Interviewer: The target is a DUF4286 domain-containing protein from Cytophagales.

Target sequence: MVVYNVTMNVDSGIEKDWFQWMKDIHIKNVIETGYFVDCKVFQLISDEPQGTTYAFQYFADAYEDVLKYQEEHGARLQMEVVSRYGDKVMSFRTMLEQVHQHIG

Starting antibody Fv: VH: QVQLVQSGAEVKKPGASVKVSCKASGYTFTYYLIHWVRQAPGQGLEWMGYIIPESGSTKYNEKFKGKATMTSDTSASTAYMELSSLRSDDTAVYYCARYDLLTYTMDYWGQGTTVTVSS VL: DIVMTQSPSTLSASVGDRVTITCKASQSVFNVLAWYQQKPGKAPKLLISDANTLHSGVPSRFSGSGSGTEFTLTISSLQPDDFATYFCQQSVFFPSTFGQGTKLEIK

Co-folded model of the target and the binder:
């Protein structure tokens, strides 16, 4: 199990519109590529002076799926965000591999 | 193969204007931003702004507002930057660069256009 | 504006040397930091993205590290082709800003 984690820092002035659009449109577009089975969204609990930070965690079966997604769809789908919100949304990416699961 | 080809060198008088072109090939033009970067003789790199070819939207470094105008023609895969009211301190090499939205980097650069403003 | 400060401004070294160039940001840019190489009369070339990821075709003797406000570019064994000017850049915050450059000269 691999998590393609997209961290987004969002300007407060567009946050409400952006989050609704992410939920209604963009996440669906990412999932519809077929490379991810799920997306969990988290908000950073912090007093940030420069907007609000969210983590979009897209779950893939393998690292190769994330690489194919980036090669085939990455530029197009990131442009979808940027063409709408410009520099008011900053995005950066990390990849996490599940190495343990403990069930309590 | 990604390539950005800029228009040739220009020699101008103070008060004139110049329009530099940047023709892109080897990739989908509307999927990437075009950034413009200035380098005065013997100096470092200075970011001027960008254009989003998909929407036509622009963002300028405040220093260059009113000096630079960035446009694009998506049917020709070409970006343009016009500099107005040229002064001698506008003498520089001007670069266009493709900007990768996934990494926030200028991954491919044009060869540069030298603009010389002489009295 | 975020000020990017490189040190040293000029570095003299010999082929085979290990060299390190530093870049300090006036506030955190997370891990989103790029390094470029520029030779006289040529456009810059991207070397490193995200502080430590080599761009395609860049020799493995180049490496980057750091996060937040402090970053380094290391060349593990200098080659003749490596004598150039190096720039760091942040594009996290508007306006995007470059370091002033580090000129790496042959000794």

Designer: All structures and binding changes here are computed predictions, not observations.

Interviewer: Numbering sequentially along each chain, the first trial changes heavy Tyr50 to Thr and heavy Leu102 to Gln. The tyrosine grazes target Asp87, and the leucine rests against target Gly74, Gln78 and Arg93. What happens to binding?

Designer: It is predicted to weaken, so both are dropped. The glutamine keeps target Gly74 and makes backbone hydrogen bonds with Gln70 and Arg93, but loses Gln78. The threonine has no steady contact, and heavy Glu54 leaves target Met79. Lost packing may outweigh the new bonds, though neither substitution can be singled out.

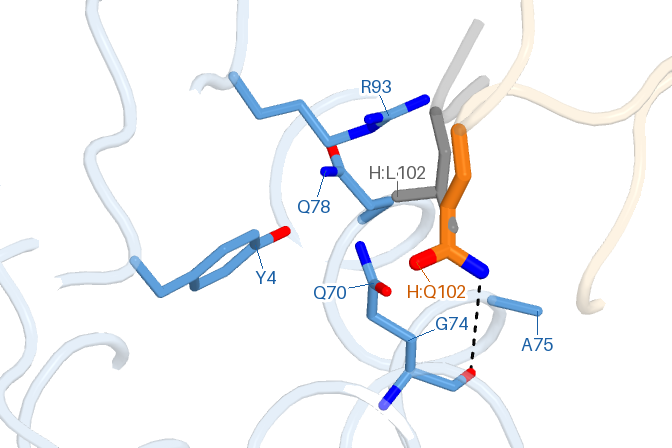
Heavy Leu102 to Gln, with the old side chain gray, the new one orange, and target residues including Gln70, Gly74, Gln78 and Arg93 blue. Dashes in these pictures mark polar contacts in a single prediction; a bond that most other predictions lack is treated as absent in the text.

Interviewer: Heavy Tyr31 lies against target Ala75 and Arg76, and light Phe94 brushes target Asp87. Do Tyr31 to His and Phe94 to Arg give better affinity?

Designer: No, predicted affinity is far poorer. The complex has no reliable modelled arrangement, so contacts cannot tell us which is responsible.

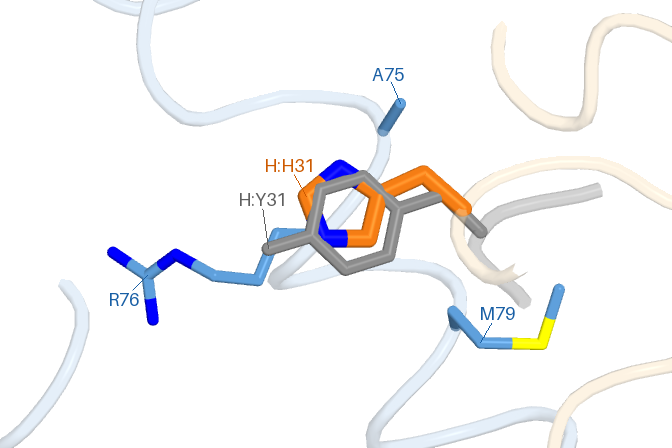
Heavy Tyr31 to His, beside target Ala75, Arg76 and Met79.

Interviewer: Which way does affinity shift with heavy Tyr104 to Glu and light Gln27 to Ser? The tyrosine hydrogen-bonds to the target's Ser91 backbone, while the glutamine has no steady contact.

Designer: Predicted affinity hardly moves, so the starting design stays. The glutamate forms a salt bridge with target Arg93, and the serine remains unengaged. Other contacts form with target Gln70, Met90 and Arg93, while some packing on Gln78 and Met79 goes. Gains and losses may cancel.

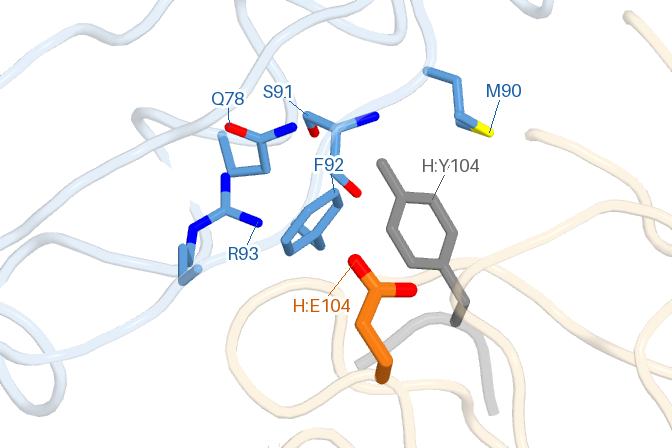
Heavy Tyr104 to Glu, beside target Ser91, Phe92 and Arg93.

Interviewer: Heavy Thr30 skims target Met79, and heavy Leu33 packs against it. How do you rate Thr30 to Gly with Leu33 to His?

Designer: Strongly negative in the prediction, with no dependable pose. Glycine may loosen the loop, or polar histidine may suit methionine poorly, but the two effects cannot be separated.

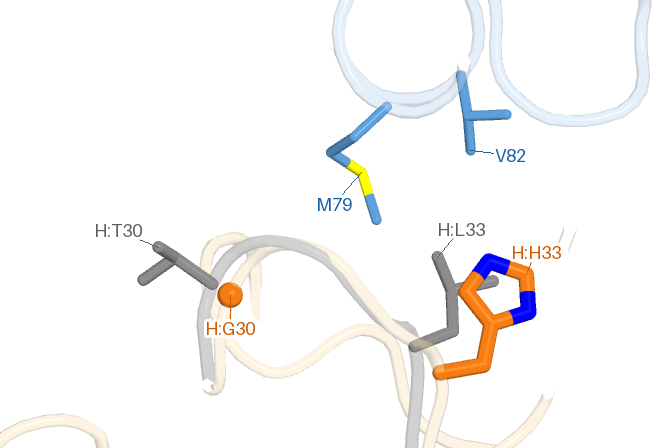
Heavy Thr30 to Gly and Leu33 to His, beside target Met79 and Val82.

Interviewer: Heavy Tyr32, in CDR-H1, sits against Ala75 on a target helix. After Tyr32 to Leu alone, how well does the antibody bind?

Designer: Far less well, the model predicts, and it cannot place the antibody with confidence. Perhaps branched leucine cannot fill the space of a flat ring.

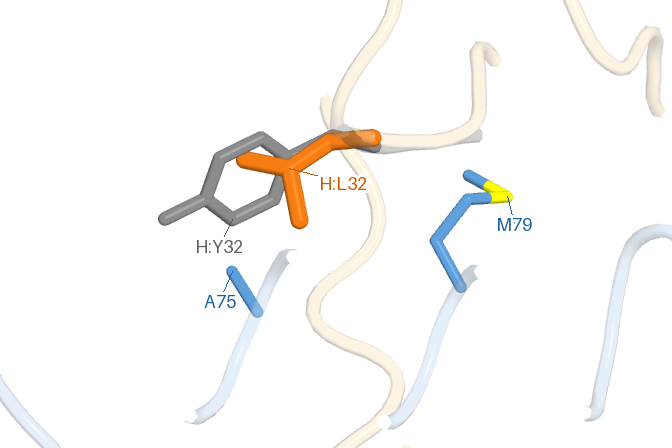
Heavy Tyr32 to Leu, laid onto the earlier design's pose, beside target Ala75 and Met79.

Interviewer: Does heavy Tyr32 to Met, at that same contact with target Ala75, leave affinity intact?

Designer: No, computed affinity drops sharply, again without a trustworthy pose. Even a flexible hydrophobic side chain seems insufficient here.

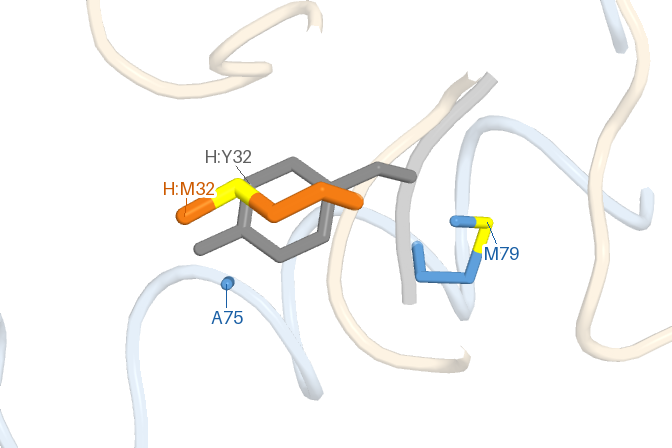
Heavy Tyr32 to Met, beside target Ala75 and Met79.

Interviewer: Suppose heavy Tyr32 to His puts a different ring by target Ala75. What happens?

Designer: Binding is expected to weaken relative to the start, though less severely. Histidine only grazes target Ala75 and Met79. The three replacements suggest that a ring helps, and that tyrosine's larger one fits best.

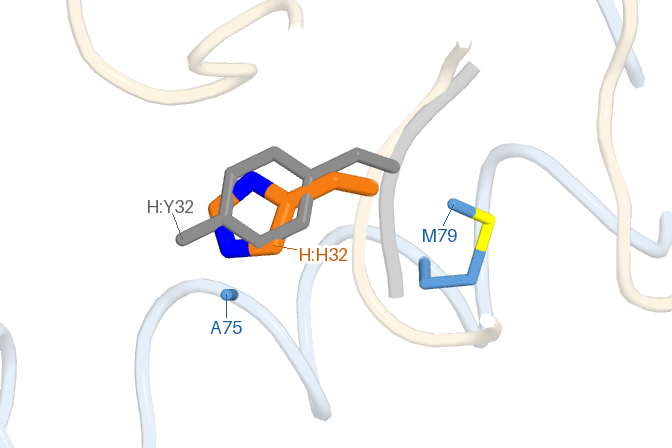
Heavy Tyr32 to His, beside target Ala75 and Met79.

Interviewer: Heavy Lys59 lies against Asp87 in a target loop, forming a salt bridge. Does Lys59 to Asp improve affinity?

Designer: No, modelled affinity is poorer, so lysine stays. Aspartate makes no lasting contact, probably because an attraction is replaced by like charges.

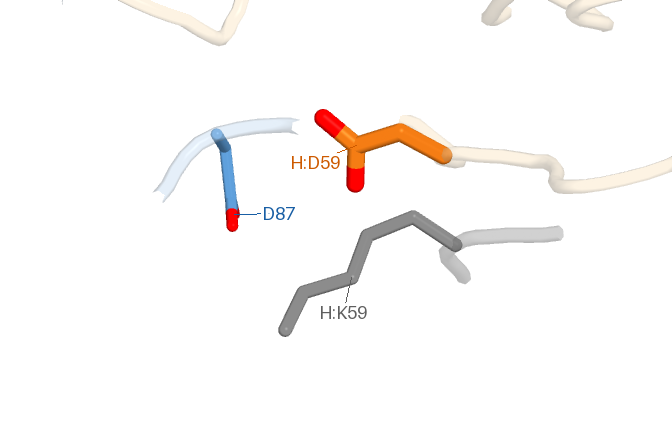
Heavy Lys59 to Asp, beside target Asp87.

Interviewer: Heavy Ser55, in CDR-H2, just reaches target Ser83. Which way does Ser55 to Asn shift affinity?

Designer: Upward in the prediction, making this the best design so far. Asparagine hydrogen-bonds to the target's Ser83 backbone. Its longer side chain plausibly spans a gap that serine cannot.

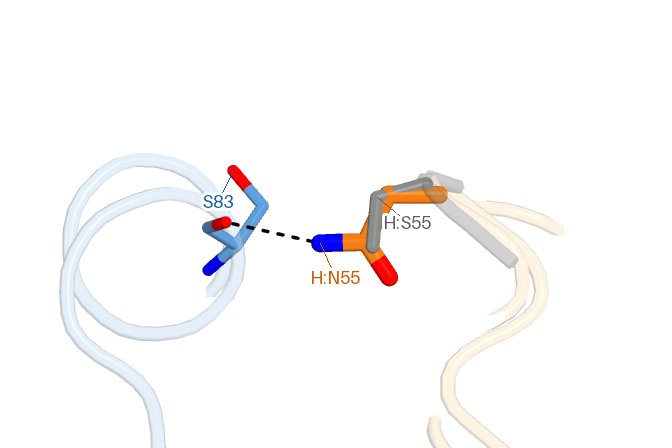
Heavy Ser55 to Asn, beside target Ser83.

Interviewer: With that carried forward, how do you rate light Phe93 to His? This CDR-L3 ring lightly touches target Met90.

Designer: Null for predicted affinity, and it is not kept. Histidine holds no steady contact, suggesting that the original touch contributes little.

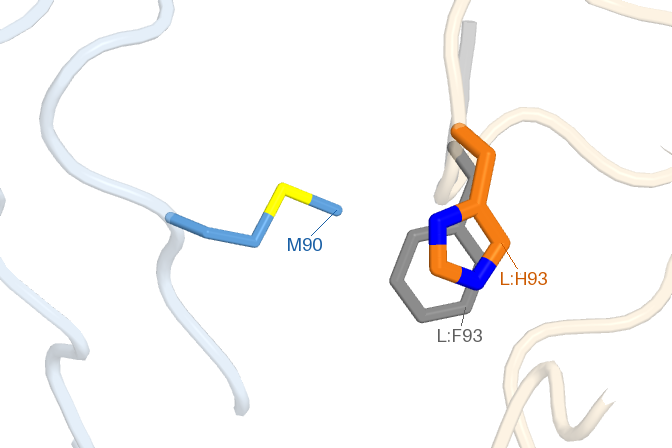
Light Phe93 to His, beside target Met90.

Interviewer: How well does it bind after heavy Tyr31 to Trp and heavy Glu54 to Gln? The tyrosine meets target Ala75 and Arg76, the glutamate target Met79 and Ser83.

Designer: About as well as before, by prediction, so neither is kept. Tryptophan retains the same partners, glutamine trades packing for a hydrogen bond to target Ser83, and light Phe93 settles against target Met90. It looks like an even exchange.

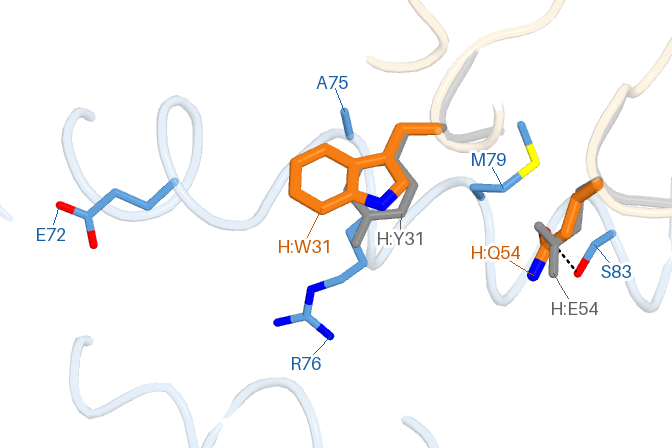
Heavy Tyr31 to Trp and Glu54 to Gln, beside target Ala75, Arg76, Met79 and Ser83.

Interviewer: Heavy Ile52 presses against target Met79. Does Ile52 to Pro leave affinity intact?

Designer: No, predicted affinity drops, so isoleucine stays. The new proline has no stable contact. Heavy Pro53 picks up target Met79, but heavy Glu54 loses its packing and light Phe30 leaves target Phe92. Consecutive prolines may reshape the loop and shift the antibody.

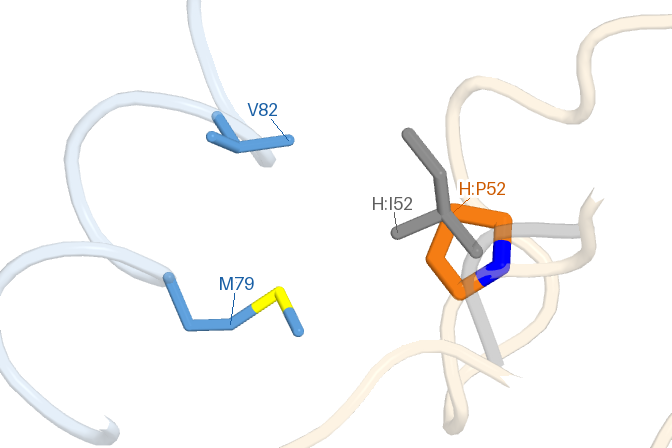
Heavy Ile52 to Pro, beside target Met79 and Val82.

Interviewer: Suppose heavy Tyr31 to Asp comes with light Phe93 to Gln. The tyrosine rests on target Ala75 and Arg76, and the phenylalanine brushes target Met90. What happens?

Designer: Little change is predicted, and neither carries forward. Aspartate keeps both partners, while glutamine has no steady one. Apparently neither ring is essential.

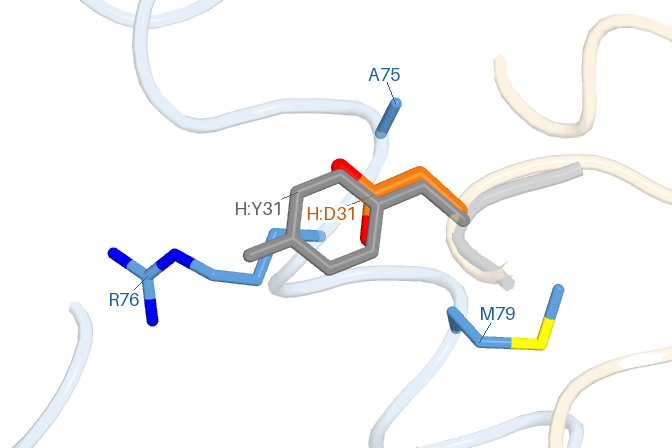
Heavy Tyr31 to Asp, beside target Ala75, Arg76 and Met79.

Interviewer: Do heavy Glu54 to Phe and heavy Tyr104 to Gln beat the best design so far? The glutamate contacts target Met79 and Ser83, while the tyrosine packs against target Ser91 and bonds to its backbone.

Designer: Yes, predicted affinity is better, and both are kept. Phenylalanine covers target Met79 and Ser83, while glutamine only skims Ser91 and Phe92. Packing also appears at target Gln70, Asp87 and Met90. An aromatic ring plausibly suits methionine better than a carboxylate does, but neither substitution is tested alone.

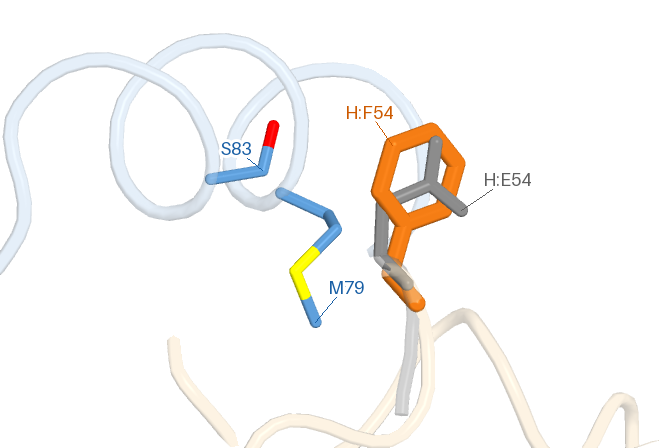
Heavy Glu54 to Phe, beside target Met79 and Ser83.

Interviewer: Light Pro95, in CDR-L3, has no steady target contact. Which way does Pro95 to Lys move affinity?

Designer: Computed affinity rises, and it is kept. Lysine has no steady contact either, but light Phe93 now packs against target Met90 and light Phe94 against target Val82. Heavy Leu33 and Lys59 lose packing on target Met79 and Asp87, respectively. Removing proline may let the loop settle, an indirect effect that remains uncertain.

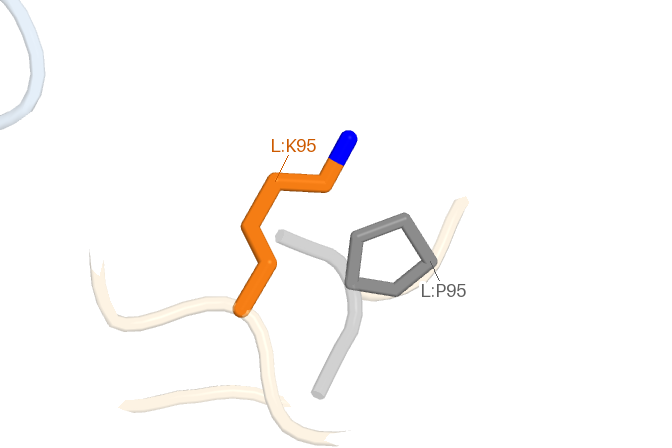
Light Pro95 to Lys, with no target residue close enough to draw.

Interviewer: Which design is best overall?

Designer: The one combining heavy Glu54 to Phe, Ser55 to Asn and Tyr104 to Gln with light Pro95 to Lys. It is predicted to bind far better than the start, with a confidently modelled interface.

Final sequence: VH: QVQLVQSGAEVKKPGASVKVSCKASGYTFTYYLIHWVRQAPGQGLEWMGYIIPFNGSTKYNEKFKGKATMTSDTSASTAYMELSSLRSDDTAVYYCARYDLLTQTMDYWGQGTTVTVSS VL: DIVMTQSPSTLSASVGDRVTITCKASQSVFNVLAWYQQKPGKAPKLLISDANTLHSGVPSRFSGSGSGTEFTLTISSLQPDDFATYFCQQSVFFKSTFGQGTKLEIK

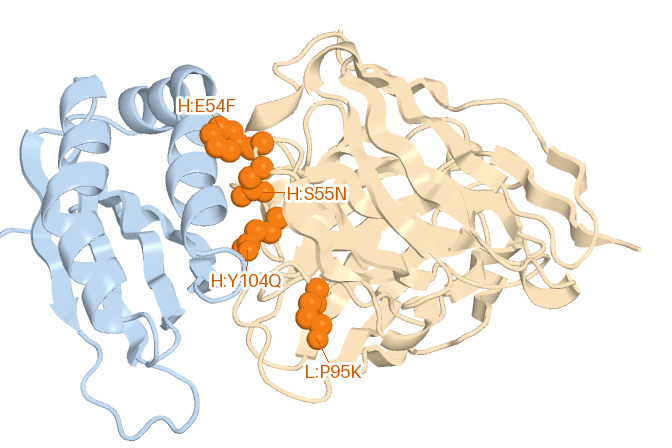
The final complex, with the target pale blue, the binder pale orange, and side chains that differ from the start as orange spheres.

Interviewer: What does this target want from a binder?

Designer: The predictions favor hydrophobic and aromatic packing along its helical surface: heavy Tyr32 on target Ala75, heavy Ile52, Phe54 and Leu101 around target Met79, and heavy Leu102 by target Gly74 and Gln78. Light Phe30, Val32 and Phe93 cover the target strand at Met90 and Phe92, while light Phe94 reaches target Val82.

They also favor a positive charge at heavy position 59 facing target Asp87, and an amide at heavy 55 reaching the target's Ser83 backbone. In the final model, heavy Gln104 and light Asn31 add backbone bonds to target Ser91 and Arg93, respectively. Heavy 31 accepts Trp or Asp in the pairings tried, and light 93 tolerates polar residues in the earlier design.

The predictions argue against smaller side chains at heavy 32, proline at heavy 52 and negative charge at heavy 59. They also disfavor three pairs: heavy Thr50 with Gln102, heavy Gly30 with His33, and heavy His31 with light Arg94.